# Fitting a minibinder to a hookworm SCP protein

A tyrosine, with an aromatic ring to pack against and a hydroxyl for hydrogen bonding, marks this site on an SCP domain-containing protein from Ancylostoma caninum. The starting design was a helical minibinder of 67 residues. All structures and outcomes here were computed, not measured.

Target: MAALHFLLPTFVLLSAASAQQAPPAIGGEIQKLPDCSQLGASALPKKIRERLSTGVVVGAGNMKYDCNLEGFASIFLSNRSLYQVYTANMNIIQSEFEDVKTKDYKVRAFIRKAVKSWADLFFEIKGERSLFGCNYKLDGKKYKVVCLYM

Starting binder: MKTLAEEVEEAFRSGSPDPAEKFEQALEEARRRSKNSGNPESLLKALMTLFQFFMRYQKEYEEAQKQ

Co-folded model of the target and the binder:
Amino acid sequence: MAALHFLLPTFVLLSAASAQQAPPAIGGEIQKLPDCSQLGASALPKKIRERLSTGVVVGAGNMKYDCNLEGFASIFLSNRSLYQVYTANMNIIQSEFEDVKTKDYKVRAFIRKAVKSWADLFFEIKGERSLFGCNYKLDGKKYKVVCLYM
Amino acid sequence: MKTLAEEVEEAFRSGSPDPAEKFEQALEEARRRSKNSGNPESLLKALMTLFQFFMRYQKEYEEAQKQ
């Protein structure tokens, strides 16, 4: 009887240790992100760019962040027709997500949901794309985000 | 030697005074010239440059029409 109690706690500890080892840091270097200040008011806040970039790179692999794609992502959110004219035939893939903003629904949680919702797309583009850029806005009572991949 | 962005700017300035025609002419020129470069980053920069020129030109054109 006493031996069974010792085995159970040991399994739990081993499981916790294994989970702790699962996510090794890729390359040991965090991608240095541009500030995209040339976009002016259309630039993402730094922390939002960092959160989106981390989520995309973890899910889809290393890609270079491109401020011009961040700019086109802003156009995508504000004028879809104009975006389509500018980017026609460029084979740009988009991932978009929107959600109603409630009082306790912070942008960090919204971004986490968005990145999670793109898992199938990330599988399709992994190793196939070299550039990405994202943008976000709060439009009335909705969060909206898009990432563009080239 | 001219960059793609400089070529797009020249096409934009020399085109029709009508904003829609001016934009279409400059966009067509940017796409045609980018075919030879093969550099997606250069094309993205040129098109974003074109967008910024168009937005400024459209605003100025609309202001001129009100006077």

The binder's second and third helices met at that tyrosine, the target's Tyr86. The third continued across the target's hydrophobic Phe72, Met90 and Met150 toward Lys64. Each round modified the reference, the best design up to then.

## Round 1: L27V, E41S, L43F

The L27V/E41S/L43F form was predicted to grip the target far less tightly. The binder's Leu27 had packed against Val85, Glu41 had formed a salt bridge with Lys64, and Leu43 had touched Met90. No reliable pose emerged to show which change mattered.

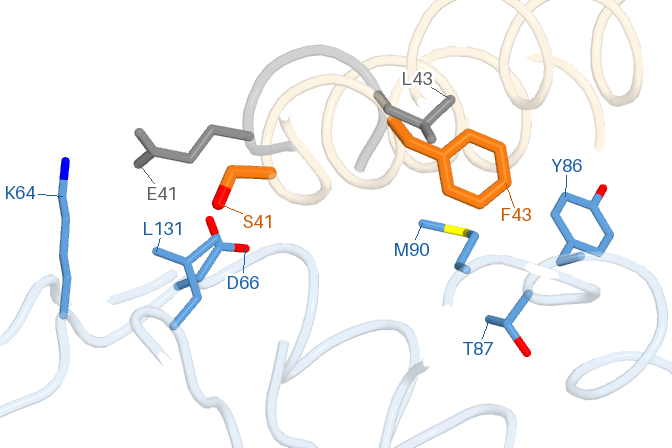
E41S and L43F overlaid on the earlier pose near target Lys64 and Met90, with old side chains gray, new ones orange and target residues blue. The close-ups each come from a single predicted structure, whose polar contacts are dashed; the text counts only contacts that most of the models share.

## Round 2: F23A, A64R

With F23A and A64R, the modelled interface improved, making this the reference. Alanine only grazed the target's Tyr86, where phenylalanine had packed, and binder position 64 made no lasting contact either way. The contacts did not explain the gain.

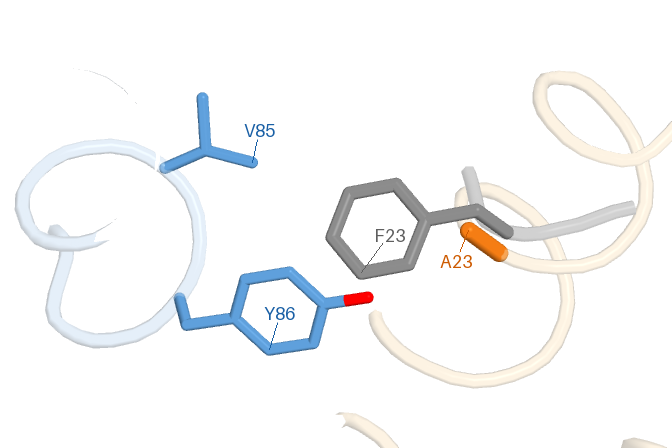
F23A beside target Val85 and Tyr86.

## Round 3: A23H, L43T, F51H, Q52I

Together, A23H, L43T, F51H and Q52I greatly enhanced predicted affinity and were carried forward. Both histidines packed against the target's Tyr86 and hydrogen-bonded to it, with His51 keeping phenylalanine's contact with Ile75 but losing Leu82. Thr43 still touched Met90, while Ile52 brushed Gln38 and Leu39. Polar rings plausibly suited the tyrosine, though no substitution was tested alone.

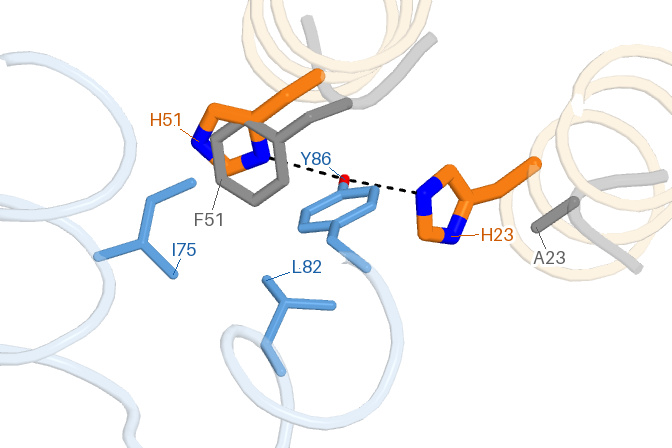
F51H and A23H with target Ile75, Leu82 and Tyr86.

## Round 4: H23V, E41L, M48K

By the model's reckoning, H23V/E41L/M48K was a much weaker binder, with no dependable pose. Valine could not supply His23's hydrogen bond, nor leucine Glu41's salt bridge. Lysine also brought a charge where Met48 had nestled against the target's Leu39, Gly71 and Phe72, a potentially costly mismatch.

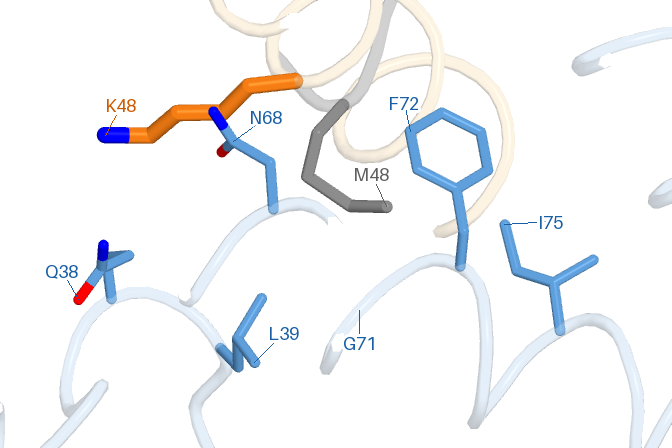
M48K with target Leu39, Asn68, Gly71 and Phe72.

## Round 5: S14A, P40R, F53L

When S14A, P40R and F53L were introduced, predicted binding improved, and the variant became the reference. Arg40 kept proline's packing against the target's Met150 and added a hydrogen bond to Ser130. Its long stem and polar tip may explain the gain, although positions 14 and 53, without steady target contacts, could have helped indirectly.

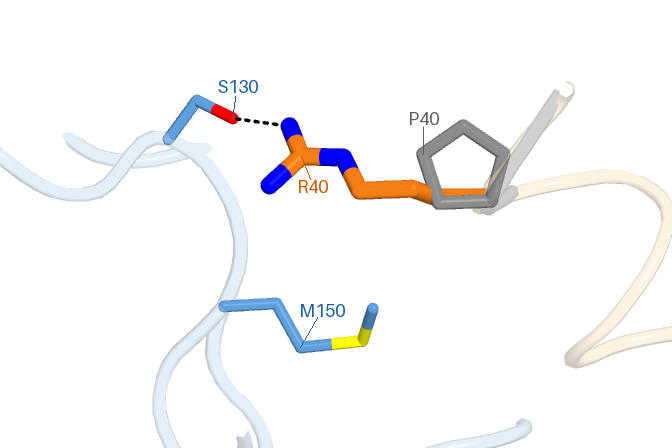
P40R beside target Ser130 and Met150.

## Round 6: H23Y, E41K, L50F

For H23Y/E41K/L50F, computed affinity fell sharply. Tyr23 retained the hydrogen bond to the target's Tyr86 but lost the packing, while Phe50 newly pressed against that ring. Lys41 faced Lys64 with a like charge. The binder's Leu47 left Phe72 and Met90 for Tyr86, suggesting that the larger rings had disturbed the helix's seating.

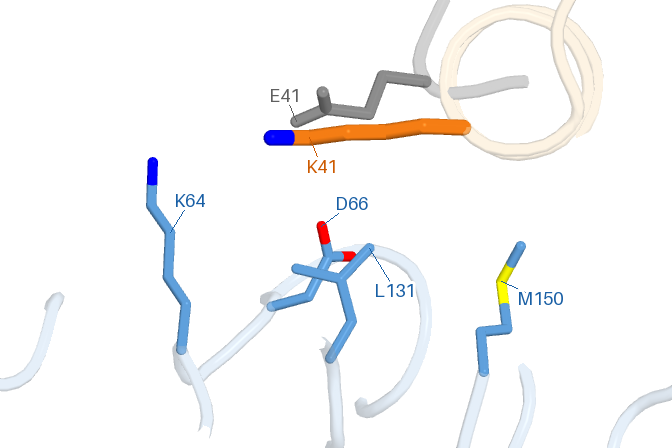
E41K near target Lys64, Asp66 and Leu131, with the old binder overlaid on the new pose.

## Round 7: E41F, L44F, L50I

The E41F/L44F/L50I form had a far weaker predicted hold. Phe41 traded the salt bridge for packing on the target's Met150, Phe44 added contacts with Asn68 and Ile92, and Ile50 made no steady contact. The binder's Leu47 again lost Phe72 and Met90, perhaps displaced by the added bulk.

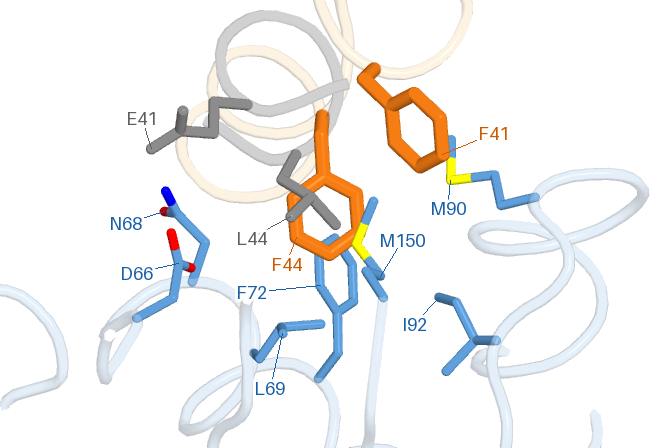
L44F and E41F among target Leu69, Phe72, Met90, Ile92 and Met150.

## Round 8: R40K, K45R, I52Q

The modelled interface with R40K, K45R and I52Q was about equal to the reference, which stayed. Lys40, also long and positive, preserved the contacts with the target's Ser130 and Met150. Position 45 still skimmed Asn68, and Gln52 gained a hydrogen bond to the Gln38 backbone without net benefit.

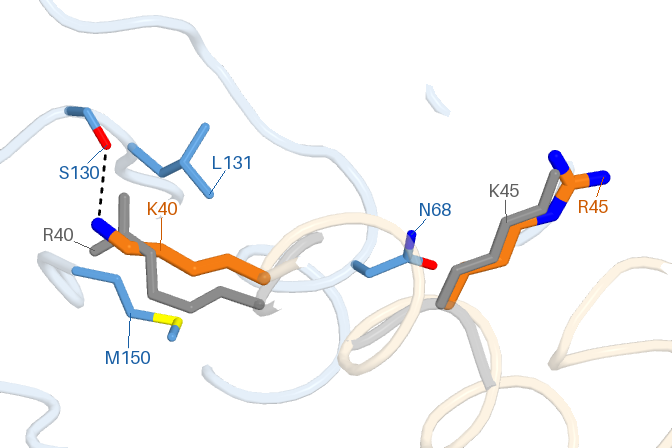
R40K and K45R with target Asn68, Ser130 and Met150.

## Round 9: H23R, R40D, E41D, H51F

Combining H23R, R40D, E41D and H51F severely reduced predicted affinity and left the pose uncertain. Both histidines that had bonded to the target's Tyr86 were gone, and short aspartates replaced the side chains reaching Ser130 and Lys64. Any of these changes could have contributed.

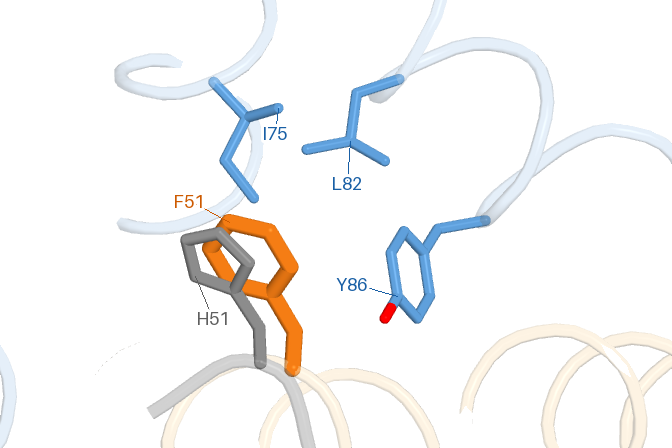
H51F with target Ile75, Leu82 and Tyr86.

## Round 10: R31K, N36E, E41V, K45R

The model rated R31K/N36E/E41V/K45R about as good a binder as the reference, which was retained. Lys31 preserved arginine's hydrogen bond to the target's Val85 backbone, Glu36 made no steady contact, and Arg45 grazed Asn68. Val41 gave up the Lys64 salt bridge, suggesting it was dispensable.

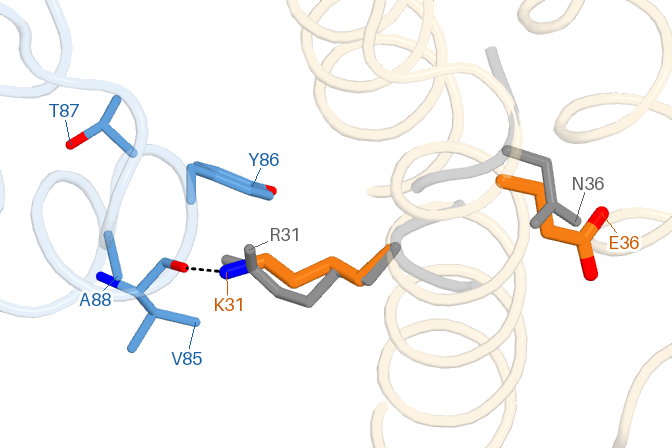
R31K and N36E near target Val85 and Tyr86.

## Round 11: E41K, L44I

Introducing E41K and L44I left predicted binding essentially unchanged, and neither was kept. Ile44 maintained leucine's hydrophobic contacts and added the target's Asn68. Lys41 sat near positive Lys64, but also removed Glu41's like-charge pairing with Asp66, perhaps a fair exchange. Charge reversal alone therefore seemed unlikely to explain round 6.

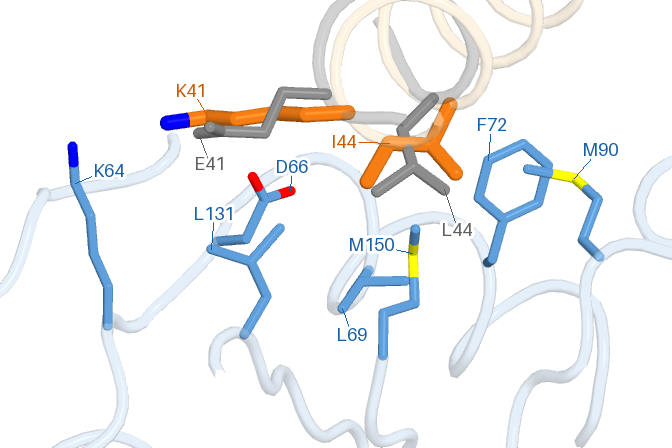
L44I and E41K with target Lys64, Asp66, Phe72 and Met90.

## Round 12: R31F, R40K, L44I

For R31F/R40K/L44I, expected affinity dropped steeply. Phe31 packed on the target's Tyr86 but could not hydrogen-bond to the Val85 backbone. Lys40 kept Met150 and lost Ser130, while Ile44 packed as in round 11. R40K and L44I had each appeared in neutral variants, making R31F the likeliest cause.

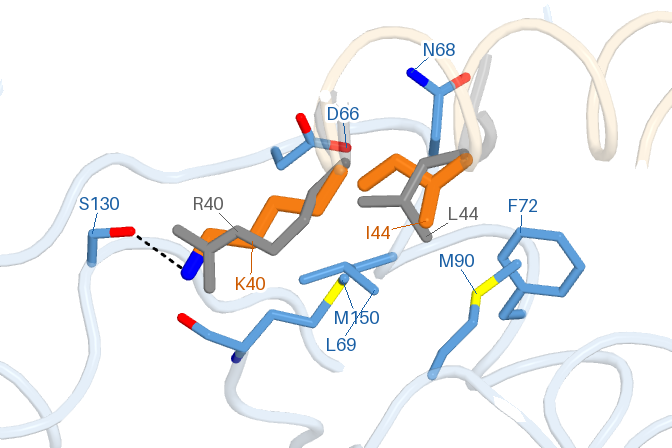
L44I and R40K with target Phe72, Met90, Ser130 and Met150.

## Round 13: R40Y, K45V

The R40Y/K45V form was predicted to bind less tightly. Tyr40 packed on the target's Met150 without bonding to Ser130, and Val45, like lysine, only brushed Asn68. Neutral variants had also lost the Ser130 bond, so the missing positive charges or flexibility may have mattered more.

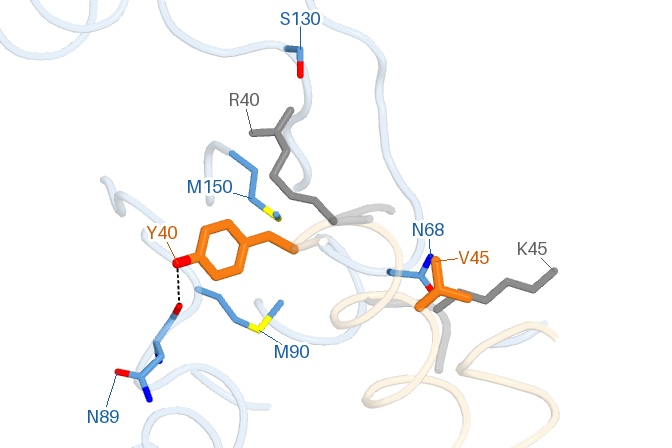
R40Y and K45V near target Asn68, Ser130 and Met150.

## Round 14: L27T, E41M

With L27T and E41M, the computed interface was far worse. Thr27 still touched the target's Tyr86, as leucine did in the reference, and Met41 exchanged the salt bridge for contact with Met150. The binder's Leu44 lost Leu69. Since position 41 had tolerated other changes, the smaller, more polar threonine was a plausible suspect.

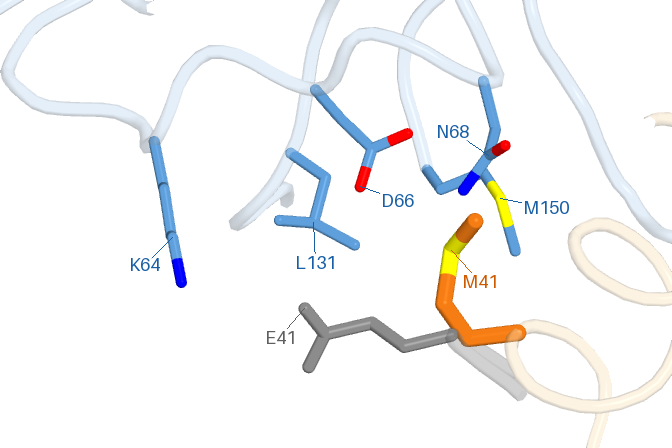
E41M with target Lys64, Leu131 and Met150.

## Round 15: L27H, E41D, M48Y

The L27H, E41D and M48Y substitutions greatly lowered predicted affinity. His27 still packed on the target's Tyr86, Asp41 kept the salt bridge but lost Leu131, and Tyr48 added Ile75 to methionine's contacts. These modest changes did not explain the drop, though a rigid ring might fit poorly against the target's helix at Gly71.

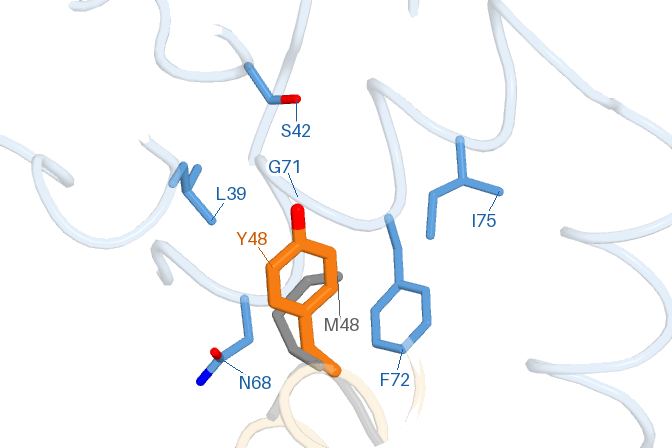
M48Y with target Leu39, Gly71, Phe72 and Ile75.

## Round 16: R31K, E41R, R56K

In the model, R31K/E41R/R56K bound about as well as the reference and did not replace it. Lys31 hydrogen-bonded to the target's backbone at both Val85 and Tyr86. Arg41 lost the salt bridge but kept Leu131, and position 56 still had no steady contact.

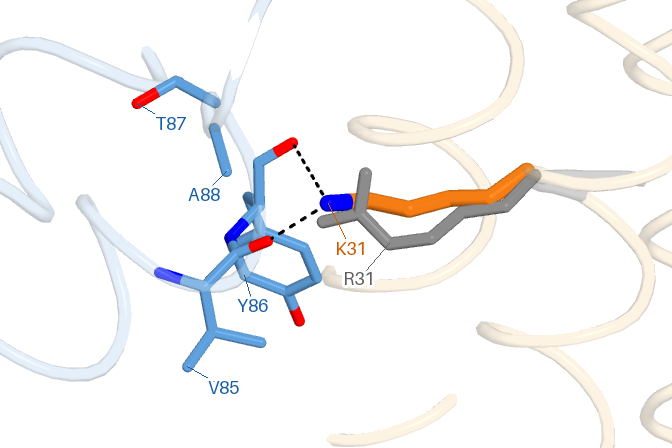
R31K beside target Val85 and Tyr86.

## What this target wants

The best design came from round 5 and included the substitutions carried through rounds 2 and 3. Its interface was confidently modelled, with predicted binding far better than at the start.

Final binder: MKTLAEEVEEAFRAGSPDPAEKHEQALEEARRRSKNSGNRESTLKALMTLHILFMRYQKEYEERQKQ

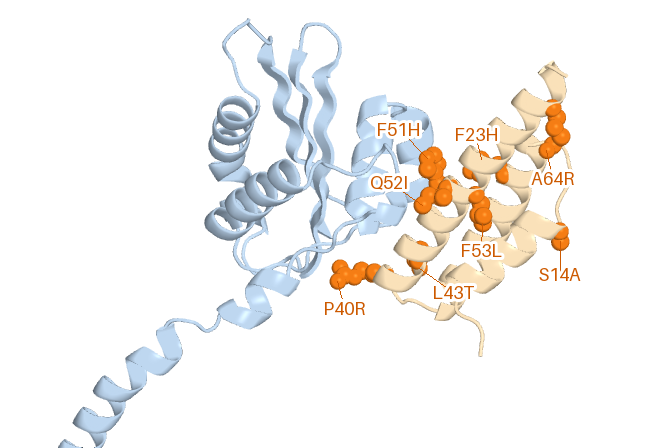
The final complex, with the target pale blue, the binder pale orange and side chains changed from the start as orange spheres.

Because substitutions came in groups, these preferences remain inferences. Around the target's Tyr86, the predictions favored histidines at binder positions 23 and 51, offering both packing and hydrogen bonds, with leucine at 27. They favored arginine or lysine at 31 to reach the Val85 backbone.

Across the target's Phe72 patch, they favored nonaromatic hydrophobic side chains: leucine or isoleucine at binder position 44, leucine at 47 and methionine at 48. Position 40 did best with a long, positive side chain lying against Met150, while 41 could accept either charge.

The designs predicted to bind worse suggested what to avoid: replacing the histidines or Leu27, removing the hydrogen-bond donor at 31, putting charge at 48, or adding aromatic bulk at 40, 44, 48 or 50.